Q: What surface does this nanobody cover on its target, a tetratricopeptide repeat protein from Nocardioidaceae?

The target sequence: MSEFEFTAPRAIFMPQRGYEDAYRTAYDLLVRRFPAEALSLIEPALAEDSDHRGLLTLRAWAYMLRAQLGRAEADLRALVERDPSDAWALHGLGRVLERQFRPAEALGYLRLAAVMSDDYDHQAAVYRVEQQLARES

The starting nanobody: QLQLVESGGGLVQAGGSMRLSCAASGTSTLLFVGWHRQAPGKQRELVAKIFGDDTSYDDSVKGRFTISRDNTKNTVYLQMNSLKVEDTAVYYCAAAPSVRVPEVYWGQGTQVTVSS

Folding the sequences together gives this model.
Amino acid sequence: MSEFEFTAPRAIFMPQRGYEDAYRTAYDLLVRRFPAEALSLIEPALAEDSDHRGLLTLRAWAYMLRAQLGRAEADLRALVERDPSDAWALHGLGRVLERQFRPAEALGYLRLAAVMSDDYDHQAAVYRVEQQLARES
Amino acid sequence: QLQLVESGGGLVQAGGSMRLSCAASGTSTLLFVGWHRQAPGKQRELVAKIFGDDTSYDDSVKGRFTISRDNTKNTVYLQMNSLKVEDTAVYYCAAAPSVRVPEVYWGQGTQVTVSS
């Protein structure tokens, strides 16, 4: 019973320093919905370069696919801290908070993502959570 | 409390130029500012955004529009050159001062009309 599948992030331009193959392979695995296999590539690379934004993005995506929502939230918050203009990460954080039954907190991040992008899926999430909060008030 | 005031809109001939301003009060620095526009009968669309020194533009305005920021005036500008009739819209600025307490603020909008 799949509610939503998280939209793949845009491929991030990566530094030329030894992680391109891990990134590409993990990205492909996540597109094909093999997040455990993706994590097995991502985590060793992040142990060597814990600030690699591309790999952090893929790990957050993997945790979202696996419904490891606490871990996804932590990675998404780290991504947003490092790049507050990252609309994908802002949207992902909002969606993870929504799935954790925290819609009031989710709405702020979903709205930020929607104003920073032309992605109709971002606006649809705002609408869904606004409707939920209106019904609960 | 953050307040946004747009100015600079009006009537302009196709091929002309216009500069919009978005002045912010209530905070010393804006994290994110985006210019959106809404043409009659269309959905609001993001045309330009700035975060720090990073700018981004919709393909329909690349090379013609330039977003810039003056932190000493807490103001963001949209320089619009080579204007086309298709650029006719109400232009809104949106801003977010922080992601720690994520709130989005909108201005009231300024009309830009491009005549042929």

A: It covers a largely hydrophobic patch of helices and adjoining loops, including the target's Pro84, Leu112, Val115 and Met116, with acidic Glu81 and Asp118 nearby. All three CDR loops and part of the framework touch the target. Numbering runs sequentially along each chain, with no antibody scheme. The structures and binding effects are computed rather than measured, so they may be mistaken.

Q: What does V99W/E103I/V104E do in the binder's CDR3?

A: It is predicted to bind far worse than the start, which remains the current lead. Val99 rests against the target's Pro84 and Leu112, Val104 meets its Arg111, Leu112 and Val115, and Glu103 only grazes it. The variant has no reliable placement. Added bulk at 99 or charge at 104 could disrupt that packing, but the mutations cannot be judged separately.

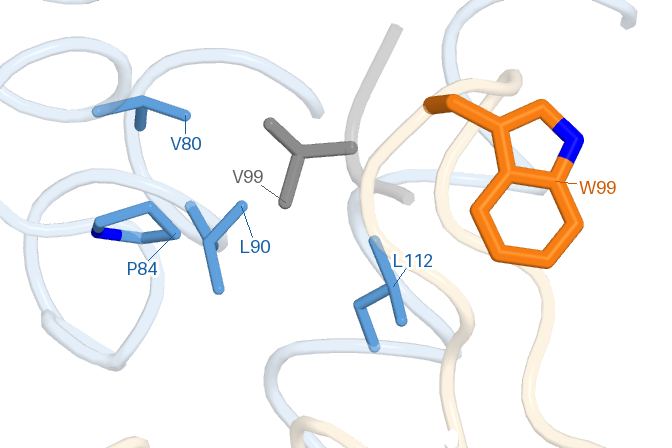
V99W is overlaid on the earlier pose, with the old side chain gray, the new one orange, and target Val80, Pro84, Leu90 and Leu112 blue. The close-ups each come from a single predicted structure, whose polar contacts are dashed; the description keeps to bonds found in a majority of the models.

Q: What about F32M, in CDR1?

A: The modelled interaction gets much weaker. Phe32 lies against the target's Val115 and Met116, whereas the methionine variant cannot be placed with confidence. Both residues are hydrophobic, so the ring's flat, rigid shape probably matters.

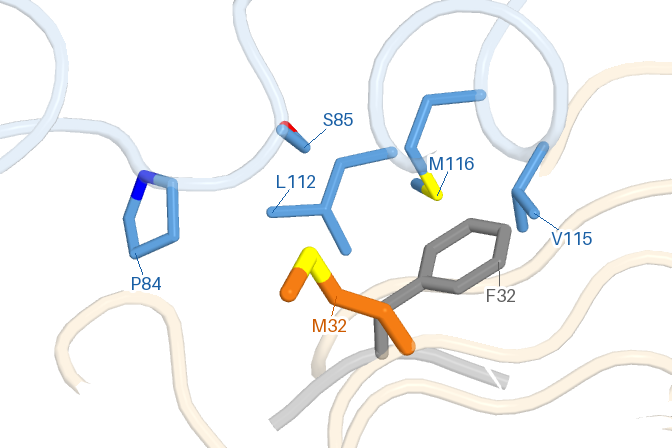
F32M is shown with target Pro84, Ser85, Leu112, Val115 and Met116.

Q: How does K49I fare in CDR2?

A: It is predicted to be helpful and becomes the current lead. Lys49 hydrogen-bonds to the backbone of target Met116, while Ile49 packs against that residue instead. The binder's Phe32 also gains contact with target Leu112. A nonpolar side chain may suit this spot because burying a lysine means stripping water from its charge.

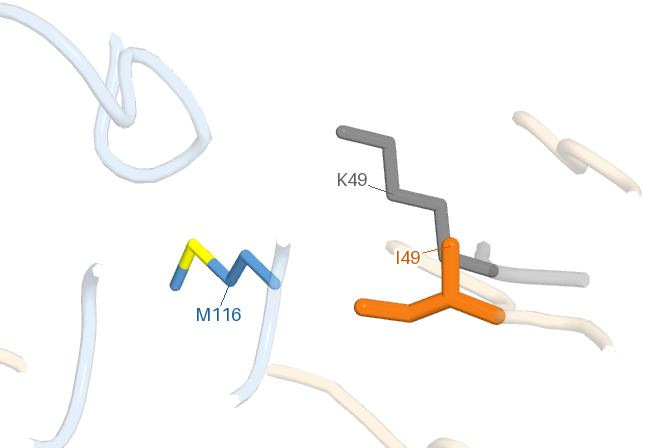
K49I is shown beside target Met116.

Q: With Ile49 in place, what comes of A94M/P102L?

A: This CDR3 pair is far inferior by the score. Ala94 only brushes target Val115, but Pro102 nestles against the target helix at Gly108, Tyr109 and Leu112. No dependable complex emerges for the variant. Proline may fit closely over the glycine and stiffen the loop, though crowding by Met94 could also contribute.

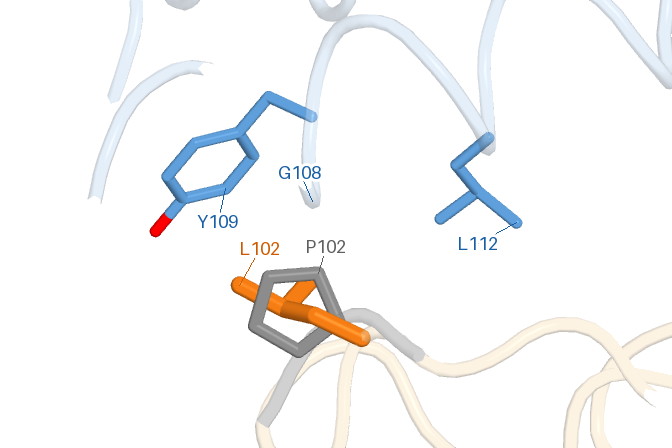
P102L is shown against target Gly108, Tyr109 and Leu112.

Q: And L31V/F51H/P102N, one mutation in each CDR?

A: That is predicted to be very harmful. In the current lead, Leu31 touches target Pro84, Phe51 covers target Pro84, Ser85 and Met116, and Pro102 sits on the helix. The variant's position is uncertain. Shortening one side chain and making two more polar plausibly erodes hydrophobic packing, with no single culprit identifiable.

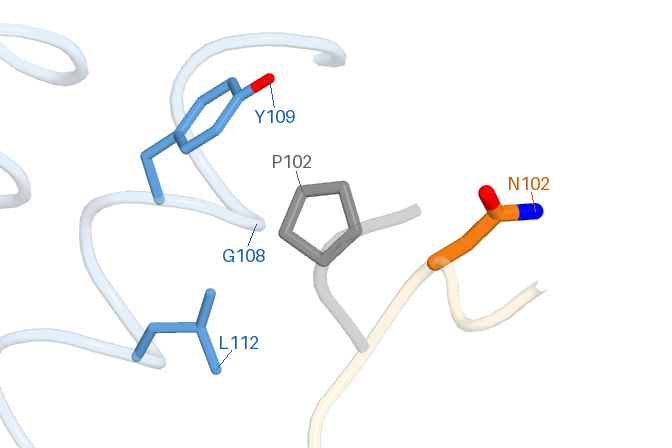
P102N is overlaid on the earlier pose near target Gly108, Tyr109 and Leu112.

Q: What happens in the round with L31F/R100S/E103V?

A: The design is predicted to bind worse. Phe31 reaches beyond target Pro84 to Leu112 and Met116, but the binder's Phe32 loses Leu112 and its Phe51 loses Met116. Arg100's salt bridge to target Glu81 disappears, leaving a serine that skims target Tyr109. Position 103 has no lasting contact either way. The losses may outweigh the ring's extra reach.

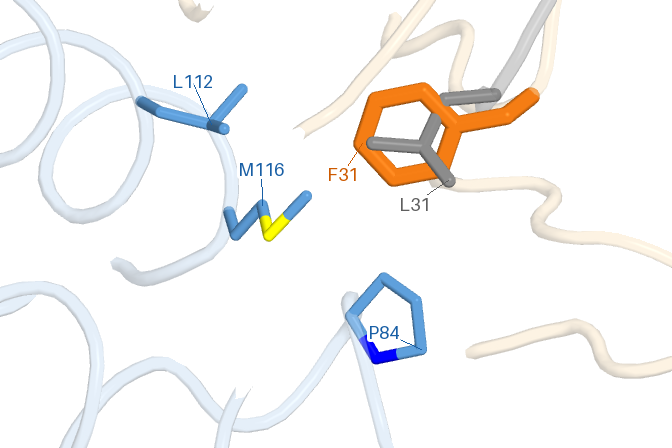
L31F is shown with target Pro84, Leu112 and Met116.

Q: What does F51V do in CDR2?

A: The modelled interaction gets weaker, so the K49I design stays the current lead. Phenylalanine spans the target's Pro84, Ser85 and Met116, while valine keeps only Ser85. In this setting, the smaller side chain seems to leave hydrophobic surface uncovered.

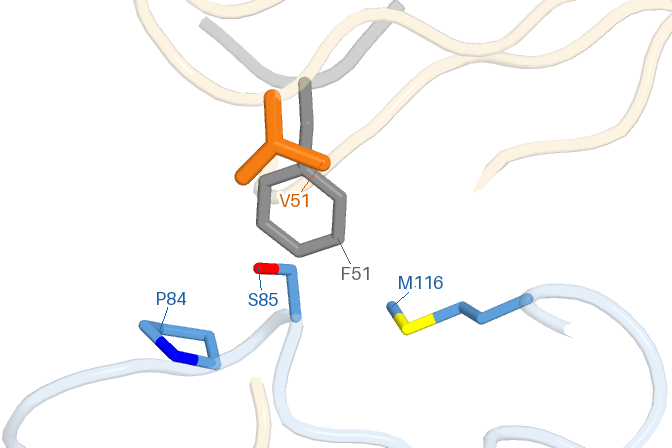
F51V is shown beside target Pro84, Ser85 and Met116.

Q: How about P102E?

A: It is predicted to bind far worse. Proline's fit against target Gly108, Tyr109 and Leu112 gives way to an unresolved binding position. This single mutation isolates the site: a flexible, charged glutamate probably supplies neither the compact nonpolar surface nor the backbone restraint of proline.

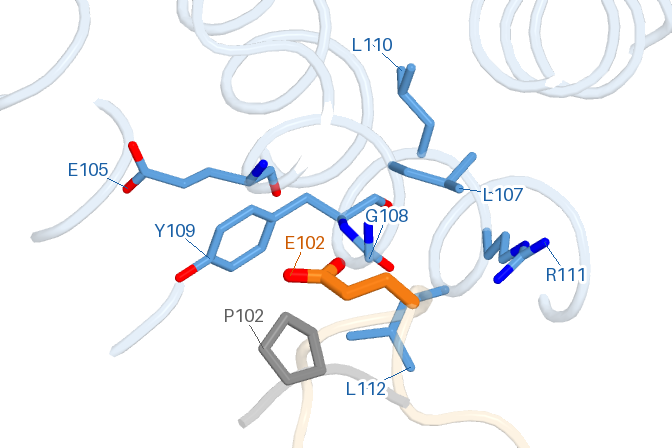
P102E is overlaid on the earlier pose, with target residues including Glu105, Gly108, Tyr109 and Leu112.

Q: And V104L, nearby in CDR3?

A: This mutation is predicted to be strongly harmful. Val104 fits against the target's Arg111, Leu112 and Val115, and the leucine variant finds no convincing arrangement. Leucine adds just one carbon but branches farther from the backbone, which suggests that this site is sensitive to shape.

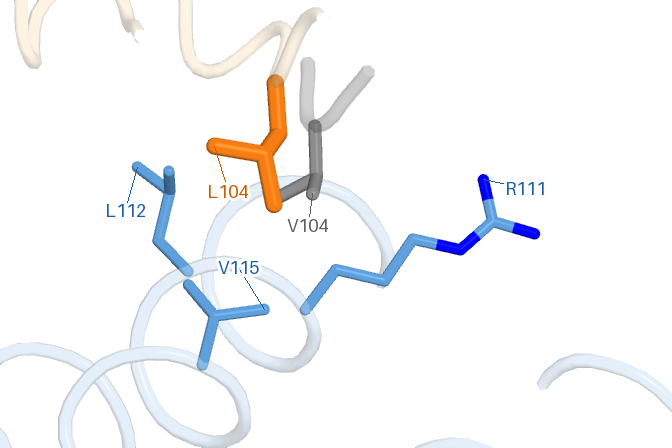
V104L is shown with target Arg111, Leu112 and Val115.

Q: What is the effect of L31M/D58K?

A: It is predicted to be harmless but brings no clear gain, and is not kept. Met31 touches target Pro84 as leucine does. Lys58 turns a like-charge encounter with target Asp118 into a salt bridge, while the binder's Phe32 loses target Leu112. These effects may cancel, or the bridge may be worth little in competition with water.

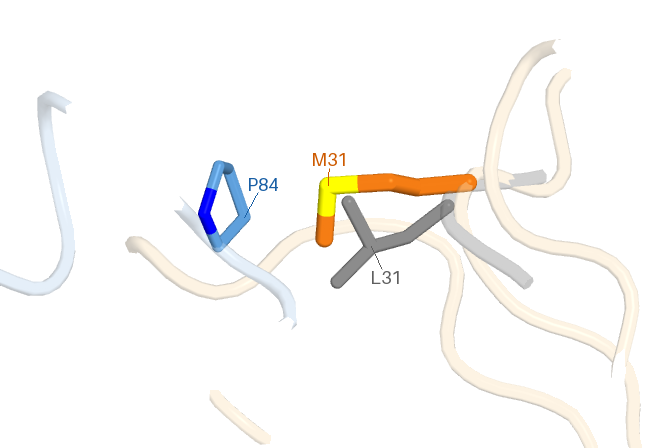
L31M is shown next to target Pro84.

Q: Where does A94V/P97E leave things?

A: It is superior by the score and becomes the current lead. Val94 packs against target Val115, which alanine hardly reaches, although the binder's Leu46 loses target Met116. Neither proline nor glutamate at 97 makes a steady contact. Filling space beside Val115 is a likely explanation, but an effect of Glu97 on CDR3's shape remains possible.

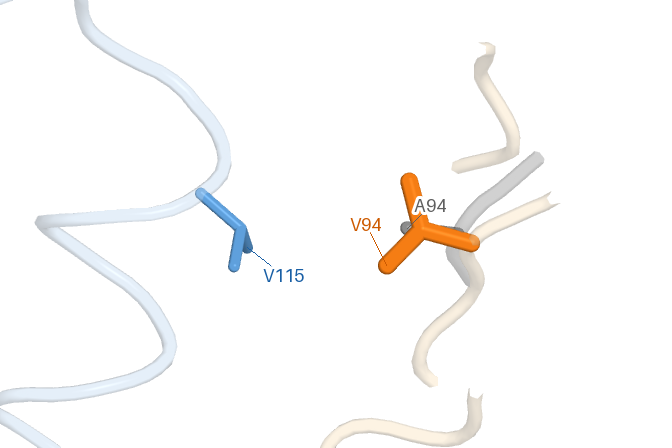
A94V is shown beside target Val115.

Q: On that design, what does F51E do?

A: The modelled interaction becomes far weaker. Glu51 hydrogen-bonds to target Ser85, but gives up the ring's packing against target Pro84 and Met116 and brings negative charge close to target Asp83. The hydrogen bond apparently cannot repay the repulsion and lost packing.

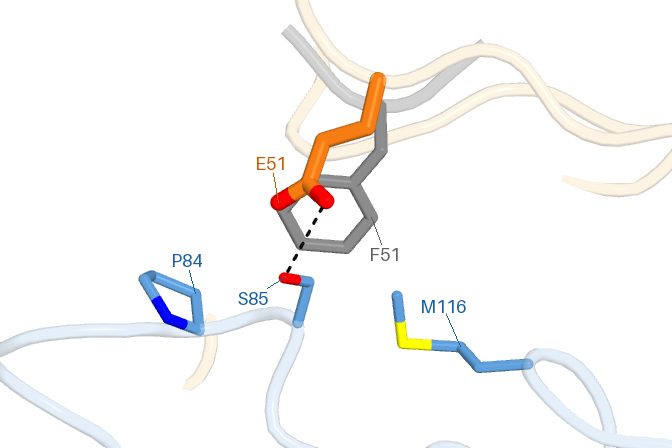
F51E is shown with target Pro84, Ser85 and Met116.

Q: How does the round with L31M/F51V/E103V turn out?

A: It is predicted to bind better, and all three mutations join the current lead. Met31 extends from target Pro84 to Leu112 and Met116, and Val51 retains phenylalanine's contacts with target Pro84, Ser85 and Met116. The binder's Leu46 gains target Met116 and Ser117, its Phe32 loses target Leu112, and position 103 still has no stable contact.

F51V alone is predicted to be harmful in the earlier design, so context matters. Flexible Met31 and small Val51 may fit around the target together, though Val103 or the inherited Val94 and Glu97 could contribute.

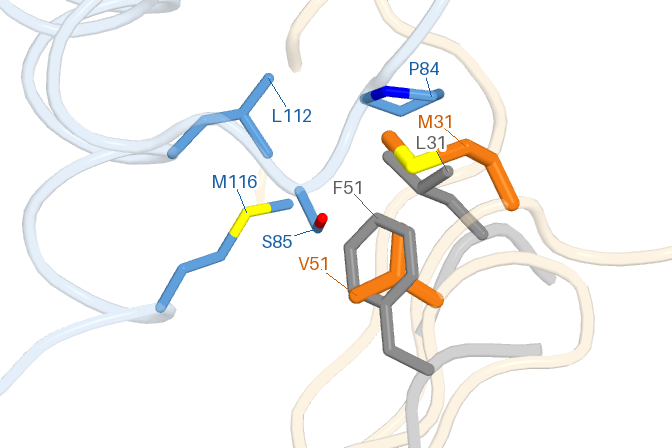
F51V and L31M are shown with target Pro84, Ser85, Leu112 and Met116.

Q: What about M31F/D54S/V94A?

A: It is inferior to the current lead by the score. Phe31 touches the same target residues as methionine, and position 54 has no steady contact before or after. Ala94 lets go of target Val115, while the binder's Val99 picks up target Val80. The loss at 94 is a plausible cause, consistent with the A94V/P97E round, but it is not isolated.

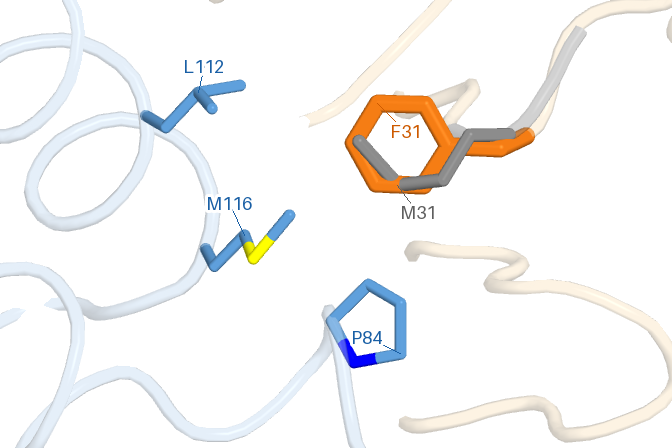
M31F is shown against target Pro84, Leu112 and Met116.

Q: And V51L?

A: That mutation is predicted to be harmful. Leu51 keeps the target's Pro84 and Ser85 but loses its Met116, as do the binder's Met31, Leu46 and Ile49. Leucine's shape may shift this whole group away from their shared partner.

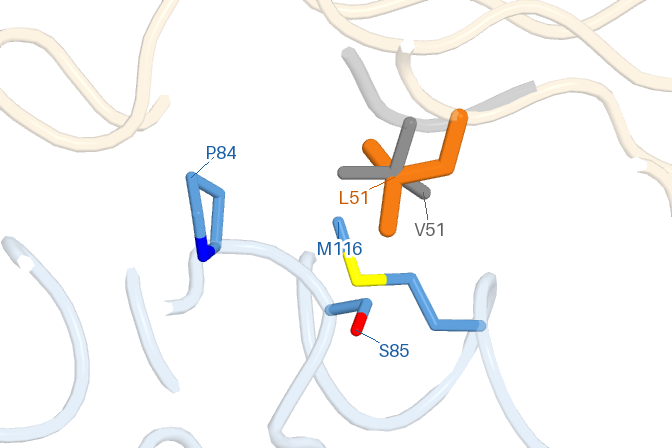
V51L is shown beside target Pro84, Ser85 and Met116.

Q: What does S98D/V99T/R100S do to CDR3?

A: The variant is predicted to bind much worse. In the current lead, Ser98 lightly touches target Leu112, Val99 rests on target Pro84, and Arg100 pairs with target Glu81. The new contacts are too uncertain to describe. Adding polarity at 99, removing the arginine and placing an acid near an acidic target could each hurt.

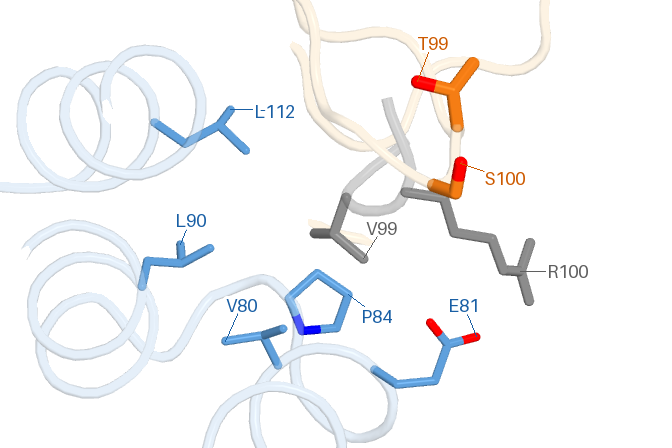
V99T and R100S are overlaid on the earlier pose near target Val80, Glu81, Pro84, Leu90 and Leu112.

Q: What follows from D53G, in CDR2?

A: The modelled interaction is essentially unchanged, and the current lead stands. Neither aspartate nor glycine here makes a persistent target contact, which fits the lack of effect.

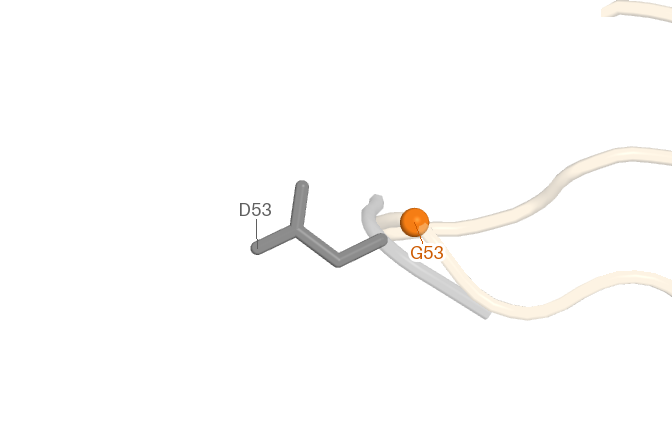
D53G is shown with no target residue close enough to draw.

Q: Which design comes out best overall?

A: The one carrying L31M/K49I/F51V/A94V/P97E/E103V. It is predicted to bind far better than the start, and its interface is modelled with confidence.

Its sequence: QLQLVESGGGLVQAGGSMRLSCAASGTSTLMFVGWHRQAPGKQRELVAIIVGDDTSYDDSVKGRFTISRDNTKNTVYLQMNSLKVEDTAVYYCVAAESVRVPVVYWGQGTQVTVSS

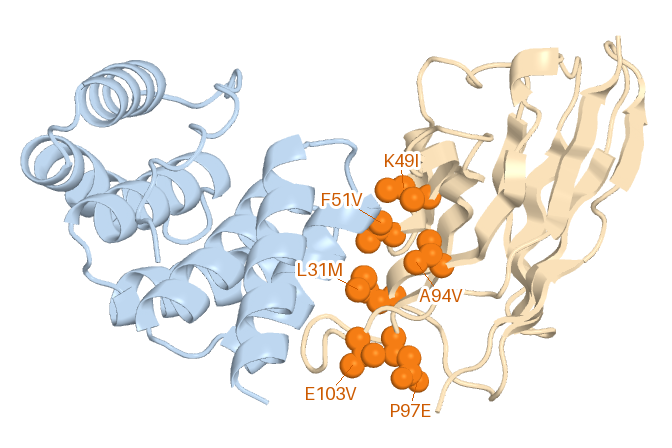
The final complex has the target in pale blue, the binder in pale orange, and side chains that differ from the start as orange spheres.

Q: So what does this target want from a binder?

A: The predictions favor closely fitted nonpolar side chains around the target's Pro84, Leu112, Val115 and Met116. The binder surrounds Met116 with flexible Met31, aromatic Phe32 and aliphatic Leu46, Ile49 and Val51, with valine at 51 favored only in combination with other mutations. It covers Val115 with Phe32, Trp106 and compact valines at 94 and 104, while its Pro102 sits over target Gly108 and its Val99 on target Pro84.

Polar contacts complete the favored interface: the binder's His36 hydrogen-bonds to the backbone of target Val115, its Leu46 backbone to target Asp118, and its Arg100 forms a salt bridge with target Glu81.

The predictions argue against an acid at binder position 51, replacing Pro102, trading Phe32 for methionine, or stripping Val99 and Arg100 together. They also favor shape over added size: even leucine in place of valine, at 51 or 104, is expected to weaken binding.